A conserved serine at the start of a helix marks this site on acyl carrier protein, which uses that serine to attach the phosphopantetheine arm that holds growing acyl chains. Beside it lies a leucine, and further along the helix valines sit among glutamates, giving a hydrophobic strip with acidic borders. The variants below alter a 78-residue minibinder directed at this surface. All structures and binding outcomes are computed, and none comes from a measurement.

Target sequence: MAATQEEIVAGLAEIVNEIAGIPVEDVQLDKSFTDDLDVDSLSMVEVVVAAEERFDVKIPDEDVKNLKTVGDAADYIQKHQG

Starting binder sequence: SRAERIMVEVLQEIKKVYDPEHRRLFLAIIRQVKRLFRRGKITLRVARAARRIFEARGNPTLEALREILRFLRAANAQ

This is the structural model for those sequences.
């Protein structure tokens, strides 16, 4: 059963909170990981890896470059699960 | 910083390999890098040494990852 967008955003919020200390409620669809949430580049590598494991998805570096917002990441994960 | 950028680039190259054993070593490497970062020890010397180990092999082989992990553990032990 594939995760809904809401479930994916909730999971990303938990990951970002655990890795970067960002409050779960701040992790919203229109927020940029780097510009709005201040996730640094080392933390972004870790966030991507954690998301790959949690949602069983592969996110190659060339695709990560296009995932600027939480919504971008959630859409990618939803489309590529499994 | 430049040292941090070099280290991120090394990690991104290692990330491209999805083999389970590679991924396990990669996670251990990330843990060591974060420890160095928290302690202010991501220097140009450390970052360049990690990159040199990776580049000598041309690919993120298991041997290269084990060598990088040993190096980073030693750097954290100092």
């Amino acid at each position: 059963m594939a995760a809904t967008q809401e479930e994916i955003v909730a999971g990303l919020a938990e990951i970002v909170n655990e890795i970067a200390g960002i409050p779960v409620e701040d992790v919203q669809l229109d927020k940029s990981f780097t510009d709005d949430l201040d996730v640094d580049s080392l933390s972004m590598v870790e966030v991507v890896v954690a998301a790959e494991e949690r949602f069983d998805v592969k996110i190659p570096d060339e695709d990560v470059k296009n995932l600027k917002t939480v919504g971008d990441a959630a859409d990618y994960i939803q489309k590529h699960q499994g | 910083s430049r040292a941090e950028r070099i280290m991120v680039e090394v990690l991104q190259e290692i990330k491209k390999v999805y083999d389970p054993e590679h991924r396990r070593l990669f996670l251990a490497i990330i843990r060591q890098v974060k420890r160095l970062f928290r302690r202010g020890k991501i220097t140009l010397r450390v970052a360049r040494a990690a990159r040199r180990i990776f580049e000598a092999r041309g690919n993120p082989t298991l041997e290269a990852l084990r060598e990088i992990l040993r190096f980073l553990r030693a750097a954290n032990a100092q």

In the starting model, the binder's first helix presents V8, Q12 and K15 to the target, the following loop presents Y18, and the second helix presents R23, F26, I30, V33, K34 and F37. Each variant is made from, and compared with, the best design so far, called the current lead.

## Variant 1: K15I

K15I, in the binder's first helix, is predicted to disfavor binding. The lysine lies against target V48 and V49, forms salt bridges with E52 and D61, and hydrogen bonds to the backbone of I59. Isoleucine keeps hydrocarbon bulk but lacks the reach and the charged tip, which probably explains the decline. The variant cannot be placed reliably on the target, and K15 stays.

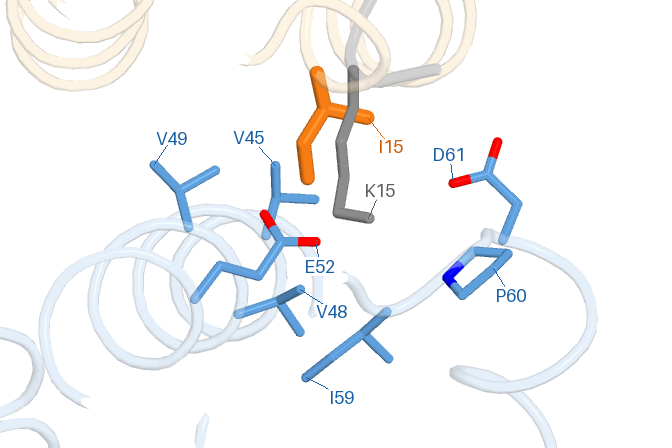
K15I is shown with the old side chain in gray, the new one in orange, and target residues including V48, V49, E52, I59 and D61 in blue. Each close-up shows one of several predicted models, with close polar atoms joined by dashes; some don't hold up in repeat predictions, and the text doesn't count them.

## Variant 2: Y18R

Against the current lead, Y18R is predicted to make a poorer binder. From the binder's loop, the tyrosine rests on target E52 and K58 and hydrogen bonds to E52. Arginine could in principle pair with the glutamate, but it removes the ring and may bring positive charge near K58. With no dependable model of the complex, this remains an inference.

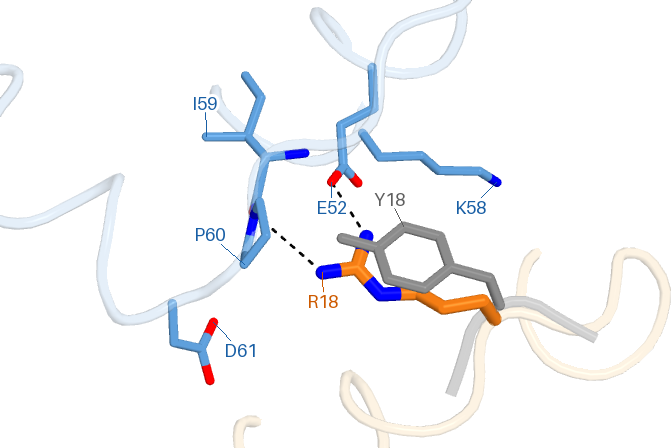
Y18R is shown beside target E52, K58, I59, P60 and D61.

## Variant 3: V8M

Binding is evaluated for V8M, which hurts it in the prediction. The binder's valine, on the first helix, fits against target S41, the conserved serine, and its neighbor L42. Methionine is also hydrophobic, but it is longer and may not fit the same space. Its contacts cannot be assigned with confidence, and the starting design remains the current lead.

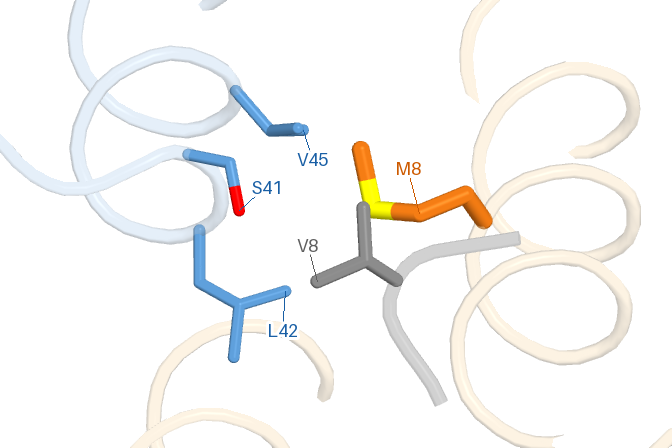
V8M is shown with target S41, L42 and V45.

## Variant 4: F26L

Our model suggests that F26L, in the binder's second helix, enhances recognition of the target. Phenylalanine packs against target V49, whereas leucine only grazes it, and binder L27 takes up contact with that valine. Binder K34 also trades its packing on target E46 for L42 and gains a hydrogen bond to the backbone of target I19. The smaller side chain may let the helix settle more favorably. F26L is carried forward.

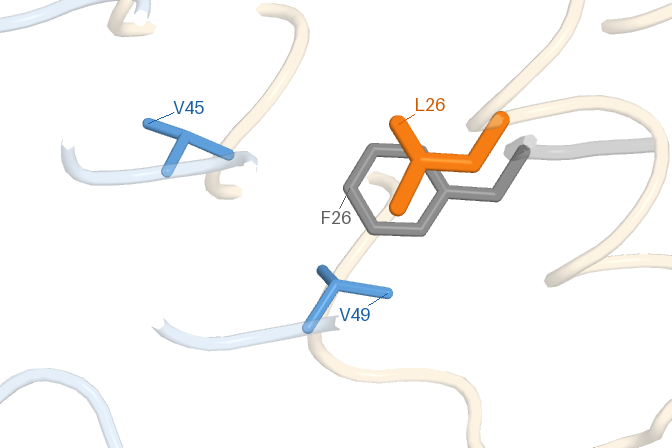
F26L is shown with target V45 and V49.

## Variant 5: V33A

V33A, further along the second helix, has a roughly neutral influence on predicted binding. Valine rests on target L42, which alanine scarcely reaches. Binder I30 gains contact with target V45, and binder K34 packs against and hydrogen bonds to target S43, but binder Y18 loses its hydrogen bond to target E52. These shifts may offset one another, and the current lead is unchanged.

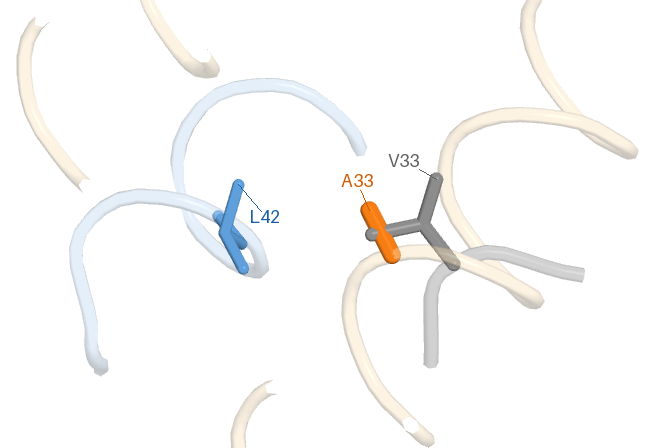
V33A is shown opposite target L42.

## Variant 6: L27M

Compared with the current lead, L27M is predicted to leave binding about the same. The binder's leucine, on the second helix, contacts target V49, and methionine keeps that contact while extending to E46. Either hydrophobic side chain seems able to cover the valine, with no evident benefit from the extra reach. L27 is retained.

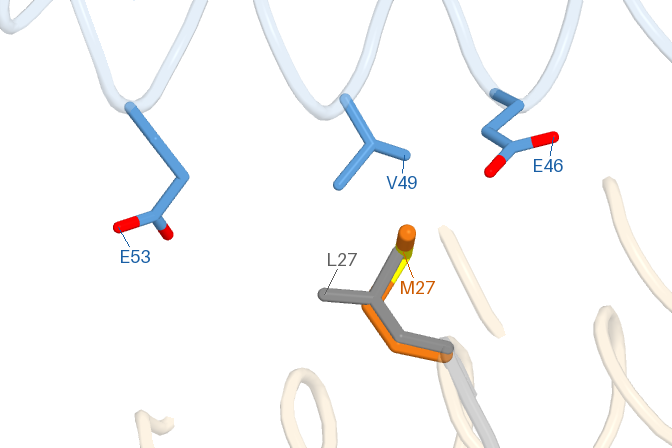
L27M is shown with target E46, V49 and E53.

## Variant 7: Y18R

Y18R, now evaluated alongside F26L, greatly hurts predicted binding. In the current lead the tyrosine still hydrogen bonds to target E52 and lies against E52 and K58, while the arginine variant has no trustworthy bound arrangement. A neutral ring with a hydroxyl group plausibly suits this pair of opposite charges better than a flexible cation does. The substitution is dropped.

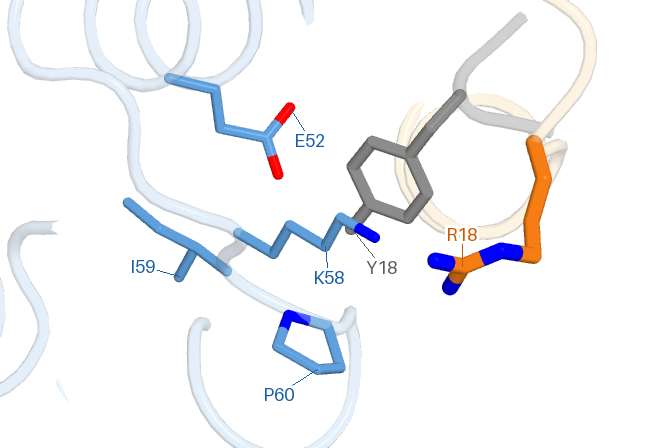
Y18R is laid onto the earlier design's pose, beside target E52, K58, I59 and P60.

## Variant 8: I42L

The model indicates that I42L enhances recognition of the target. Binder position 42, distinct from the target's L42, lies in a loop and makes no persistent target contact as either isoleucine or leucine. Elsewhere, binder K34 gains a hydrogen bond to target S43. An indirect effect on the second helix is possible, but the contacts do not establish the cause. The current lead becomes F26L+I42L.

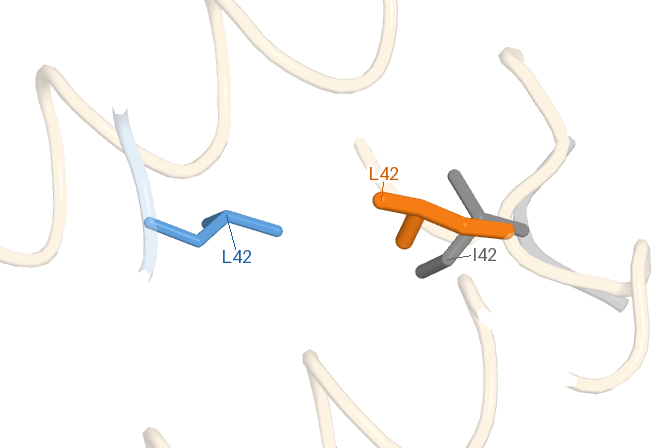
The binder's I42L substitution is shown with the target's L42.

## Variant 9: K15I

Placed in the F26L+I42L design, K15I is predicted to strongly disfavor binding. The lysine again spans target V48 and V49 and engages E52, D61 and the I59 backbone, and the isoleucine variant again yields no reliable complex. A purely nonpolar side chain probably leaves these acidic groups and the backbone carbonyl without an important partner. K15 is kept.

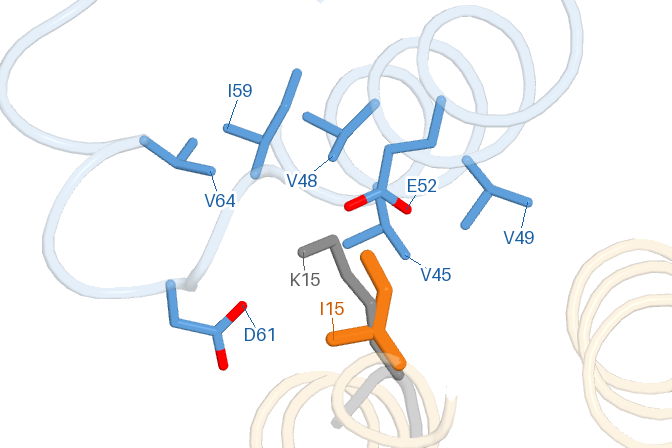
K15I is shown among target residues including V48, V49, E52, I59 and D61.

## Variant 10: Y18S

Relative to the current lead, Y18S is expected to give a poorer binder. Serine makes no lasting target contact, so the tyrosine's hydrogen bond to E52 and its packing on E52 and K58 disappear. Binder R23 also comes near the like charge of target K58, binder K34 shifts its packing from target L42 to S43, and binder E4 gains a hydrogen bond to target S41. A hydroxyl group is apparently insufficient without the ring that carries it to the target, and Y18 stays.

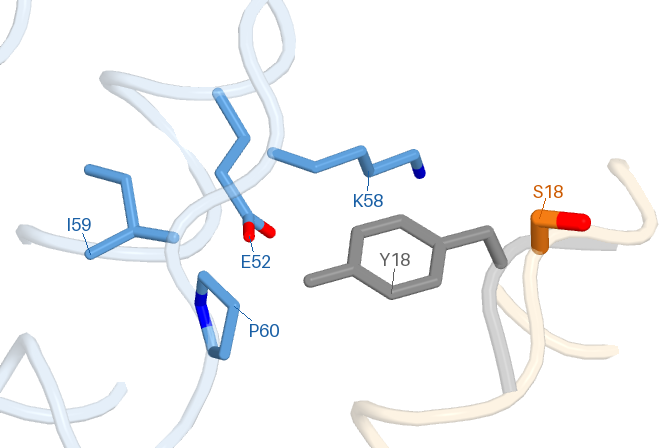
Y18S is shown beside target E52, K58, I59 and P60.

## Variant 11: R23M

When R23M is evaluated, it hurts computed binding. The arginine, on the binder's second helix, forms a salt bridge with target E52, whereas methionine leans on target V49. Binder K15 also loses its salt bridge to target D61. The added hydrophobic contact seems not to repay the lost charge pairing on this acidic patch, and the variant is set aside.

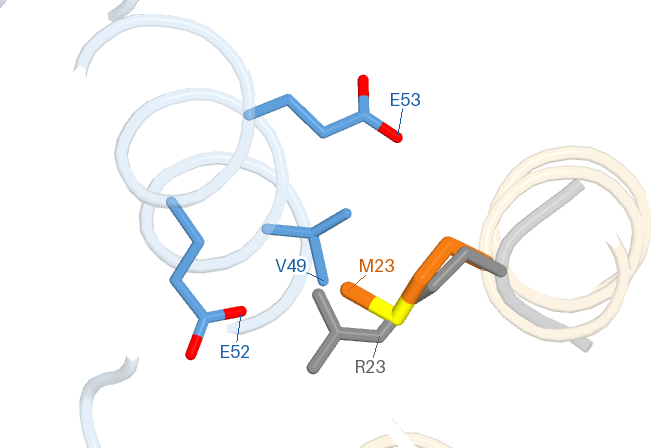
R23M is shown with target V49, E52 and E53.

## Variant 12: L11E

Our model suggests that L11E severely hinders recognition of the target. The leucine, on the first helix, only brushes target L42 and V45, yet the glutamate variant cannot be positioned with confidence. A carboxylate beside hydrophobic residues on an acidic target is likely to be costly, and it may also disturb the binder's own packing. L11 remains in place.

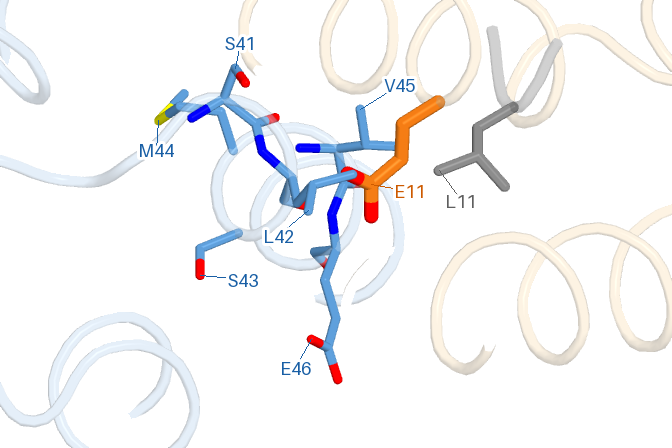
L11E is laid onto the earlier design's pose, beside target S41 through E46.

## Variant 13: E4W

E4W, early in the binder's first helix, disfavors binding in the prediction. The glutamate has no stable target contact here, while tryptophan lies against target D40 and L42 and hydrogen bonds to S41. Binder L11 and I30 gain packing on target L42, as does binder R23 on target V49. However, binder V8 and F37 lose their respective contacts with target S41 and L42, and binder K15 loses its hydrogen bond to target I59. The bulky ring may shift the binder at the expense of more useful contacts, and it is not adopted.

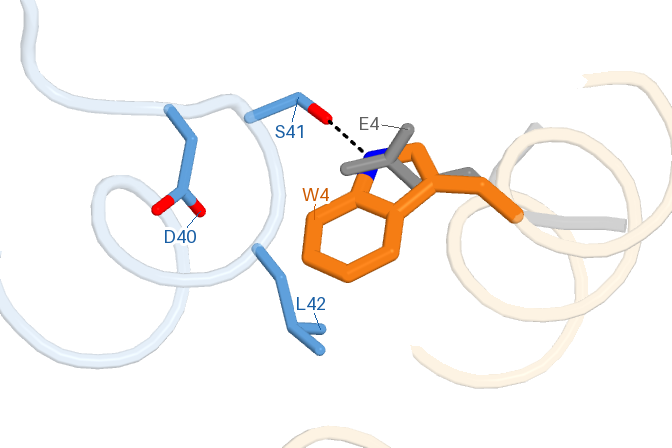
E4W is shown with target D40, S41 and L42.

## Variant 14: R23H

Against the current lead, R23H is predicted to weaken binding. The arginine's salt bridge to target E52 gives way to glancing contact with V49, E52 and E53, although binder E4 gains a hydrogen bond to target S41. Histidine is shorter and mostly uncharged at neutral pH, so this result, like that for methionine, suggests a need for a long cation. R23 is retained.

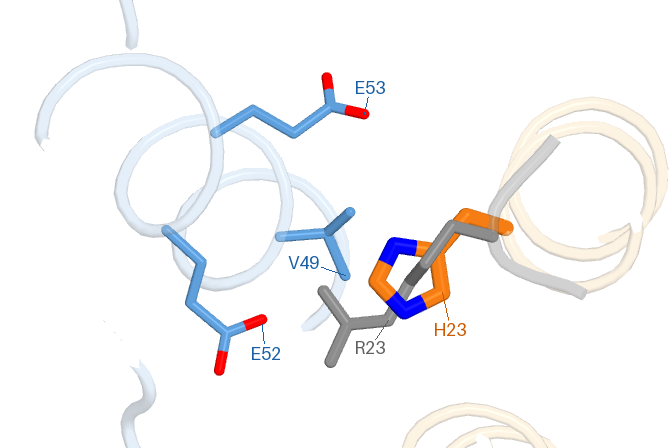
R23H is shown with target V49, E52 and E53.

## Variant 15: V33A

Evaluated in the F26L+I42L design, V33A helps predicted binding. Alanine here maintains the packing on target L42 that valine provides. Binder M7 also reaches that leucine, binder E4 hydrogen bonds to target S41, and binder R31 forms a salt bridge with target E46, perhaps because the smaller residue permits a closer approach. The same substitution is neutral before I42L is present, so its benefit appears to depend on that background. The current lead becomes F26L+V33A+I42L.

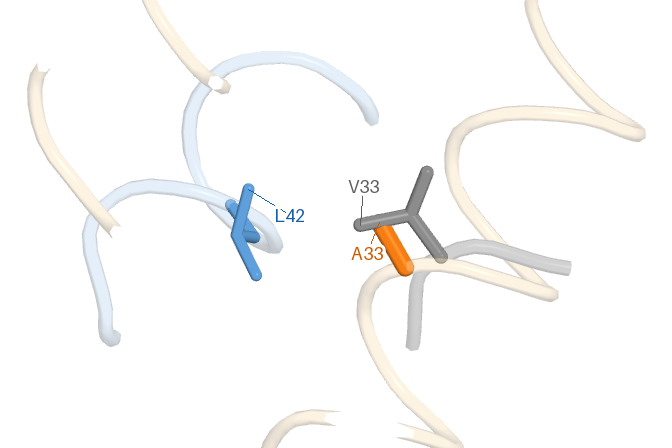
V33A is shown next to target L42.

## Variant 16: E4W

In this new background, the model suggests that E4W greatly hinders recognition. The glutamate now hydrogen bonds to target S41, though it sits near the like charge of D40. Tryptophan also bonds to S41 and packs against target D40 and L42, while binder L11 and R23 gain contact with target L42 and V49, respectively. Yet binder M7 and K34 lose their packing on target L42 and S43, and binder R31 loses its salt bridge to target E46. Local gains again seem to come at a cost across the interface, and E4 stays.

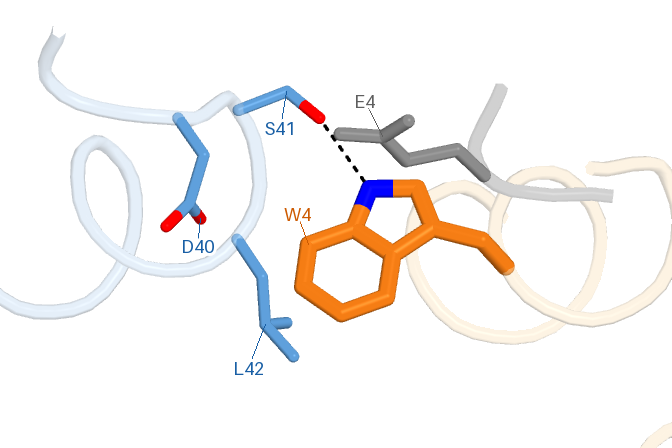
E4W is shown beside target D40, S41 and L42.

## Variant 17: Q12R

Q12R, in the binder's first helix, has an essentially neutral influence on predicted binding. Glutamine and arginine both rest against target D61, and the new positive charge forms no salt bridge. One possible reason is that binder K15 already pairs with this aspartate. The current lead keeps Q12.

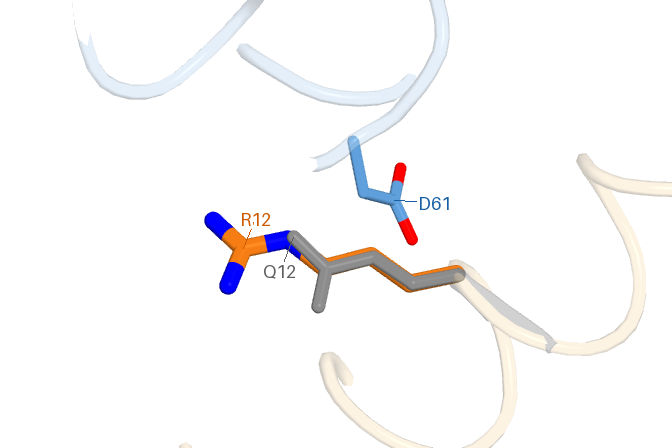
Q12R is shown with target D61.

## The final design and the target's preferences

The best design overall is F26L+V33A+I42L. It is predicted to bind far better than the starting design, and its interface is modelled with confidence.

Final binder sequence: SRAERIMVEVLQEIKKVYDPEHRRLLLAIIRQAKRLFRRGKLTLRVARAARRIFEARGNPTLEALREILRFLRAANAQ

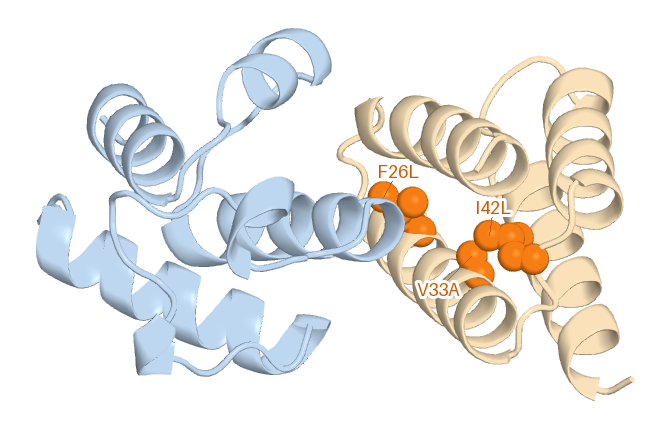
The final complex is shown with the target in pale blue, the binder in pale orange, and the side chains that differ from the start as orange spheres.

The predictions favor a binder that meets target E52 and D61 with long, positively charged side chains. Binder K15 crosses target V48 and V49 to engage both acids and the I59 backbone, while binder R23 pairs with E52. Binder position 18 is best served, among the residues tried, by tyrosine, whose ring lies on target K58 and whose hydroxyl reaches E52. Further positive charge at binder position 12 brings no predicted gain.

Along the hydrophobic strip, the favored design surrounds target L42 with binder M7, A33 and F37, and covers target V45 and V49 with binder I30 and L27. Binder R31 and K34 pair with the bordering target E46. Modest size is preferred at several binder positions: valine at 8, leucine at 26 and, with leucine at loop position 42, alanine at 33. The predictions argue against tryptophan at position 4, a negative charge at 11, and removing the charges at 15 and 23 or the tyrosine at 18. They favor side chains that let the whole interface fit over larger ones that merely add contacts of their own.